# Redesigning a nanobody against a response regulator

A phenylalanine on a β-strand marks the site where this nanobody meets its target, a response regulator from Chloroflexota. All structures and binding effects here are computed predictions, and experiments might show something different.

Target: MSKIMIVDDDHTTVSLLQTLLELDGYDVIVVAKGTEVVNTAEQRTPDAILMDYHLADTDGVTVLKALRAHPTIAHTPVIITSGMDVSDEVMAAGADAFLVKPFEPGELPELFRQYIGE

Starting nanobody: EVQLVESGGGVVQPGGSLRLSCAASGFTISNYNMYWYRQAAGIERELIASIYVLGGTQYVDSVKGRFTISRDNSENTMYLQMNSLRAEDTGLYYCAAREAIIIPSLPRRIGDYWGQGTLVTVSS

Numbering is sequential along each chain, without an antibody scheme. Initially, the binder's CDR3 loop pairs with the backbone of target Asp96, Phe98 and Val100, while CDR2 lies against target Arg68 and Met91–Gly94. Each design mutates, and is compared with, the parent, meaning the best binder so far.

## L54W, Q58Y and I101P

Problem: What do two CDR2 aromatics, L54W and Q58Y, do alongside I101P in CDR3?

Solution: Predicted affinity decreases sharply. In the parent, Ile101 makes backbone hydrogen bonds with target Asp96 and Phe98. Proline lacks an amide hydrogen and may break this pairing, but no reliable pose emerges and the mutations are not separated.

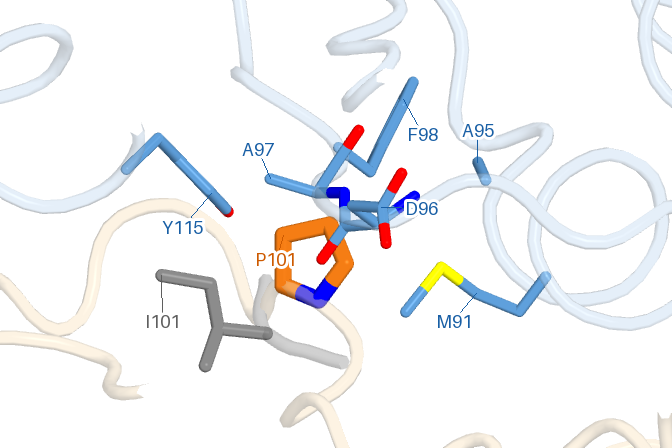
I101P overlaid on the parent's pose near target Asp96 and Phe98, with the old side chain gray, the new one orange and target residues blue. Each close-up shows one of several predicted models, with close polar atoms joined by dashes; the description keeps to bonds found in a majority of the models.

## G56I

Problem: How does G56I, adding a branched side chain to CDR2, fare?

Solution: The predicted effect is negative. Binder Gly56 only grazes target Ala92, and the mutant's placement is uncertain. The loop may need glycine's small size or flexibility.

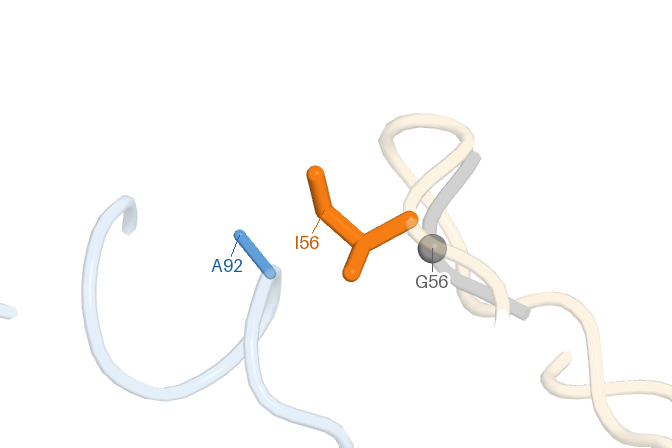
G56I beside target Ala92.

## L54W, Q58Y and G111E

Problem: What if L54W and Q58Y accompany G111E in CDR3?

Solution: The combination is predicted to be strongly deleterious. The parent's Leu54 rests on target Asp88 and Ala92, its Gln58 meets target Arg68 and Ala69, and its Gly111 skims target Gln114. Without a dependable new pose, the cause remains open.

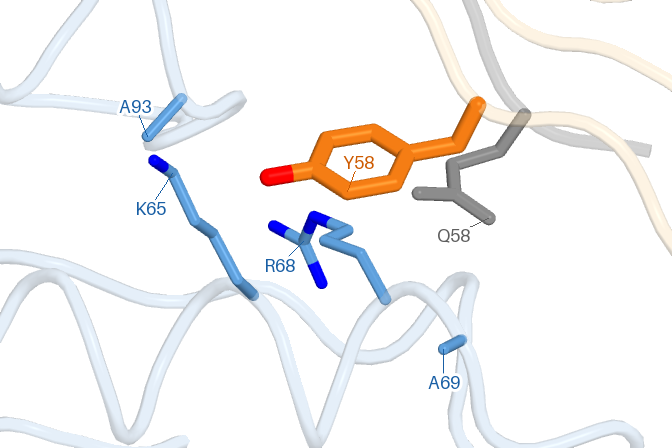
Q58Y near target Arg68 and Ala69.

## Y52L

Problem: What follows when Y52L removes an aromatic ring from CDR2?

Solution: Predicted affinity decreases greatly. Binder Tyr52 lies against target Arg68, Ala93 and Gly94. The mutant cannot be placed confidently, but leucine may lack the reach and polar tip that suit this patch.

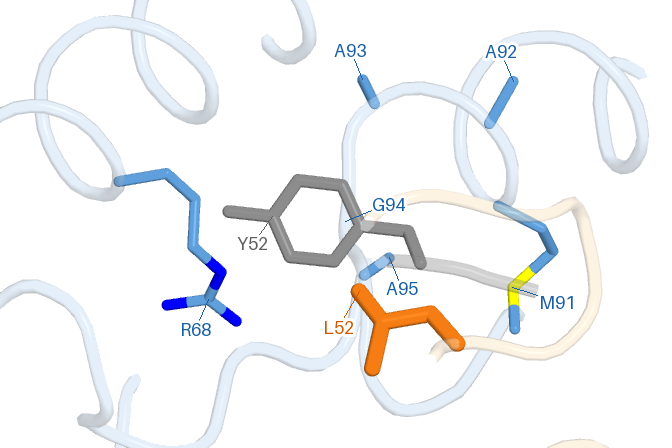
Y52L near target Arg68, Ala93 and Gly94.

## Q58Y, R98L and E99T

Problem: How does Q58Y fare with R98L and E99T, which remove two CDR3 charges?

Solution: The predicted effect is strongly negative. Binder Arg98 forms a salt bridge with target Asp96 and hydrogen bonds with target His75. Leucine can do neither, a plausible cause, although the mutations come together and yield no trustworthy pose.

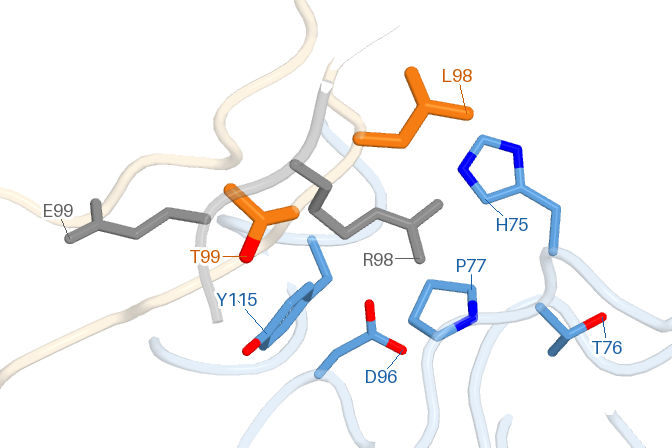
R98L and E99T overlaid on the parent's pose near target His75 and Asp96.

## Y35N, G111L and D112G

Problem: What comes of Y35N in CDR1 with G111L and D112G in CDR3?

Solution: A large decrease in predicted affinity follows. Binder Tyr35 and Asp112 both lean on target His75. Smaller residues may withdraw that support, though the new geometry is unresolved.

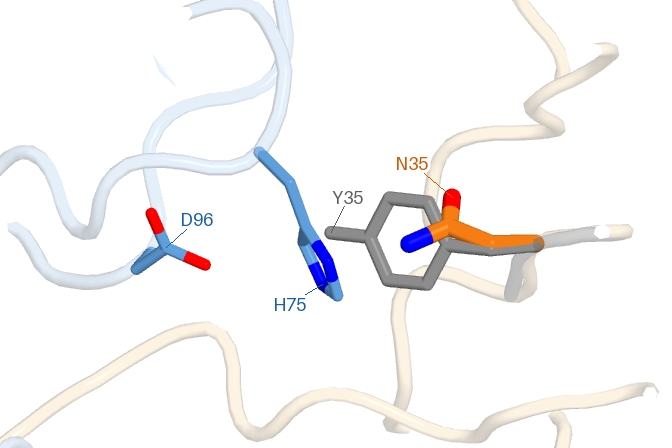
Y35N overlaid on the parent's pose near target His75 and Asp96.

## L54W, Q58Y and P104R

Problem: What if L54W and Q58Y accompany P104R in CDR3?

Solution: Predicted affinity increases greatly, and this design becomes the parent. Binder Trp54 spreads over target Arg68 and Ala92–Gly94, while binder Tyr58 meets target His75. The binder's Leu106 gains hydrophobic contact with target Leu99 and Phe103, although its Tyr35 and Tyr37 lose interactions with target His75.

Binder Arg104 only brushes target Val100, where proline sits closer. Since the same aromatics appear in two poorer designs, replacing this proline may help CDR3 settle differently, but no mutation is tested alone.

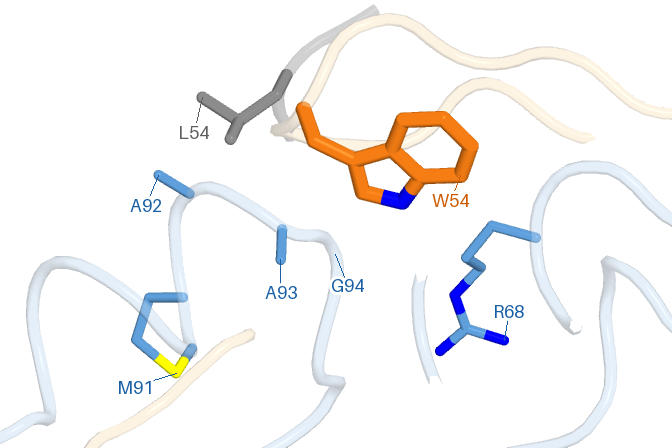
L54W near target Arg68 and Ala92–Gly94, with the old binder overlaid on the new pose.

## W54G, I102V and P107S

Problem: What results from smaller side chains, W54G in CDR2 with I102V and P107S in CDR3?

Solution: Together they are predicted to be highly deleterious. Binder Gly54 gives up tryptophan's broad contact, and the binder's Val102 and Ser107 lose touch with target Ser87 and Glu107, respectively. Reduced packing probably contributes.

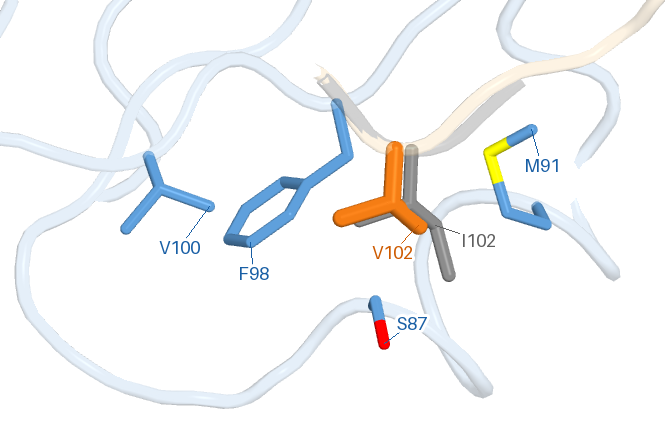
I102V near target Ser87 and Phe98.

## Y58K, R98K and E99D

Problem: How does Y58K in CDR2 combine with the charge-preserving R98K and E99D in CDR3?

Solution: Predicted affinity decreases steeply. The parent's Tyr58 and Arg98 lie against target His75 and Tyr115, respectively. Lysines may substitute poorly for their flat groups, but there is no reliable pose to check.

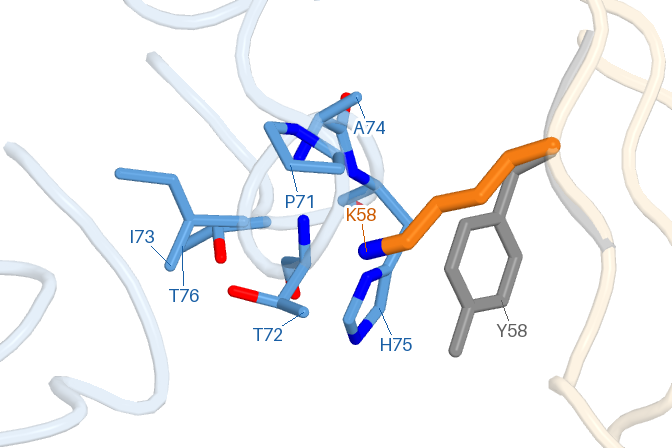
Y58K overlaid on the parent's pose near target Thr72 and His75.

## I101P

Problem: What does the CDR3 mutation I101P do alone?

Solution: Its predicted effect is strongly negative, and the complex becomes uncertain. Proline cannot reproduce both backbone hydrogen bonds from binder Ile101 to target Asp96 and Phe98, suggesting that this strand pairing anchors the loop.

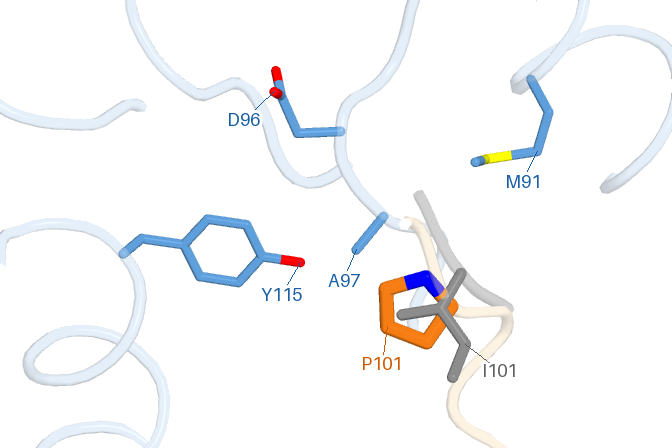
I101P near target Asp96 and Ala97.

## I102V

Problem: What does the CDR3 mutation I102V do alone?

Solution: It is predicted to be beneficial and is carried forward. Valine, one carbon smaller but still β-branched, keeps contact with target Ser87 and Phe98, so the contacts do not explain the gain. The earlier loss with I102V therefore probably involves W54G, P107S or both.

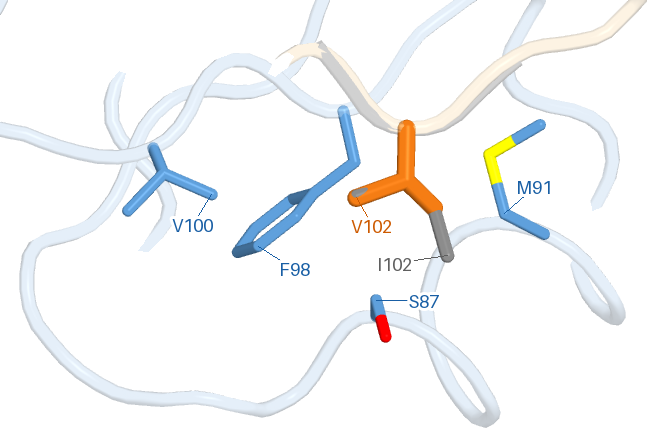
I102V beside target Ser87, Met91 and Phe98.

## Y52R, W54E and D112S

Problem: What happens when Y52R and W54E add charges to CDR2 while D112S removes one from CDR3?

Solution: Predicted affinity increases sharply, giving a new parent. Whereas the old parent's Tyr52 only grazes target Ala74 and His75, Arg52 hydrogen-bonds to the target's Ala74 backbone and lies against its Arg68 and Gly94. Binder Glu54 contacts target Ala92 and Gly94, and may offset repulsion between the two arginines. Binder position 112 has no steady contact before or after. Individual contributions remain unknown.

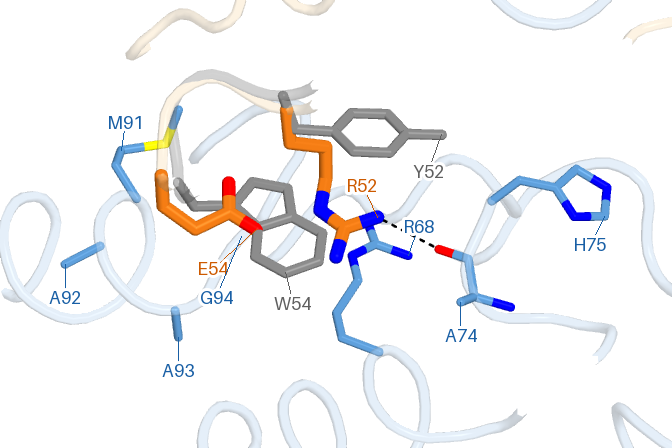
W54E and Y52R near target Arg68, Ala74 and Gly94.

## R108Y

Problem: How does R108Y, exchanging a CDR3 charge for a ring, fare?

Solution: It is predicted to be neutral, so the parent stays. Either residue hydrogen-bonds to target Gln114 through its own backbone, which may explain why the side chain matters little.

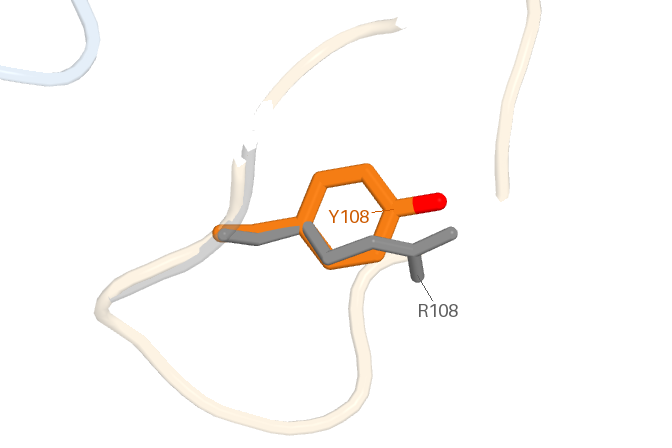
R108Y, with no target residue near enough to draw.

## R52L, Y58F and I101F

Problem: What do R52L and Y58F in CDR2 do with I101F in CDR3?

Solution: The predicted effect is large and negative. Binder Leu52 loses the hydrogen bond to target Ala74, and binder Phe58 loses contact with target Thr72, while binder Phe101 preserves the strand pairing. The missing polar groups may be responsible, consistent with Y52L, though extra bulk at binder position 101 could also matter.

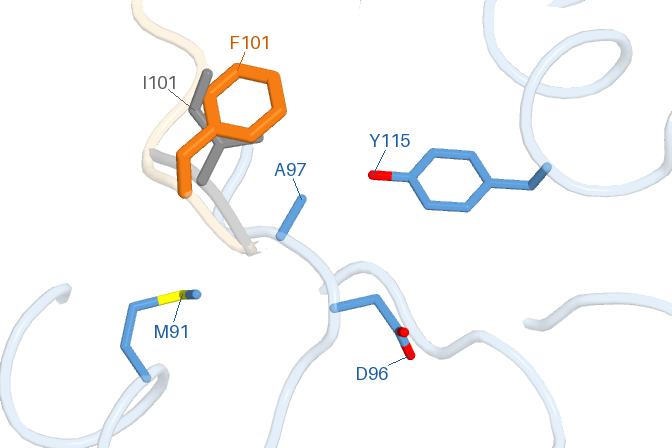
I101F near target Asp96, Ala97 and Tyr115.

## I110Y

Problem: What follows when I110Y enlarges a CDR3 side chain?

Solution: Predicted affinity decreases greatly. Tyrosine retains contact with target Leu111, Gln114 and Tyr115, and hydrogen-bonds to the backbone of the latter two. However, isoleucine's backbone bond to target Gln114 disappears, and binder Arg98 loses its contacts with target Asp96 and Tyr115. The ring may displace the loop, at a cost that a new salt bridge from binder Arg104 to target Asp85 does not repay.

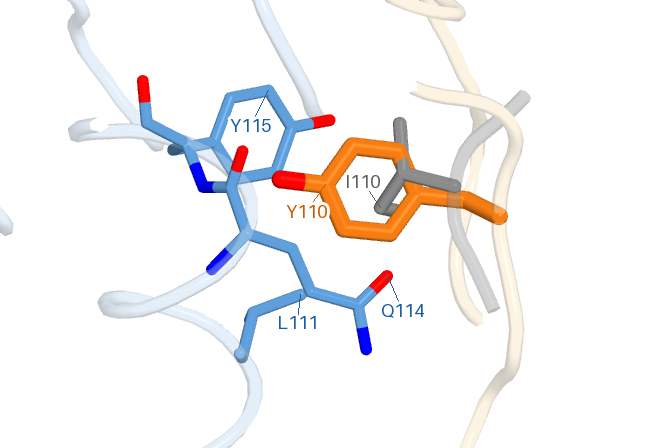
I110Y beside target Leu111, Gln114 and Tyr115.

## What the target asks of a binder

The best design carries Y52R, L54E, Q58Y, I102V, P104R and D112S. Its interface is confidently modelled, and its predicted affinity is far above the starting nanobody's.

Final nanobody: EVQLVESGGGVVQPGGSLRLSCAASGFTISNYNMYWYRQAAGIERELIASIRVEGGTYYVDSVKGRFTISRDNSENTMYLQMNSLRAEDTGLYYCAAREAIVIRSLPRRIGSYWGQGTLVTVSS

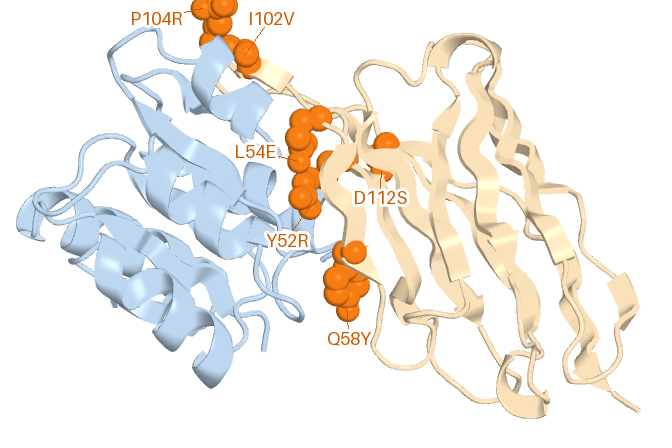
The final complex, with the target pale blue, the binder pale orange and mutated side chains as orange spheres.

The predictions favor a CDR3 whose Ile101 and Ile103 pair with the target backbone around Phe98, with a compact valine between them. Aliphatic binder residues Leu106 and Ile110 cover the surface around target Leu99 and Leu111, while binder Arg98 forms a salt bridge with target Asp96. In CDR2, the favored combination is long, polar-tipped Arg52 with acidic Glu54 near target Gly94, plus Tyr58 against target Thr72 and His75.

In the binder, the predictions argue against proline at 101, leucine at 52, isoleucine at 56 and tyrosine at 110. Replacing binder Arg98 also looks risky, although it is tested only in combinations.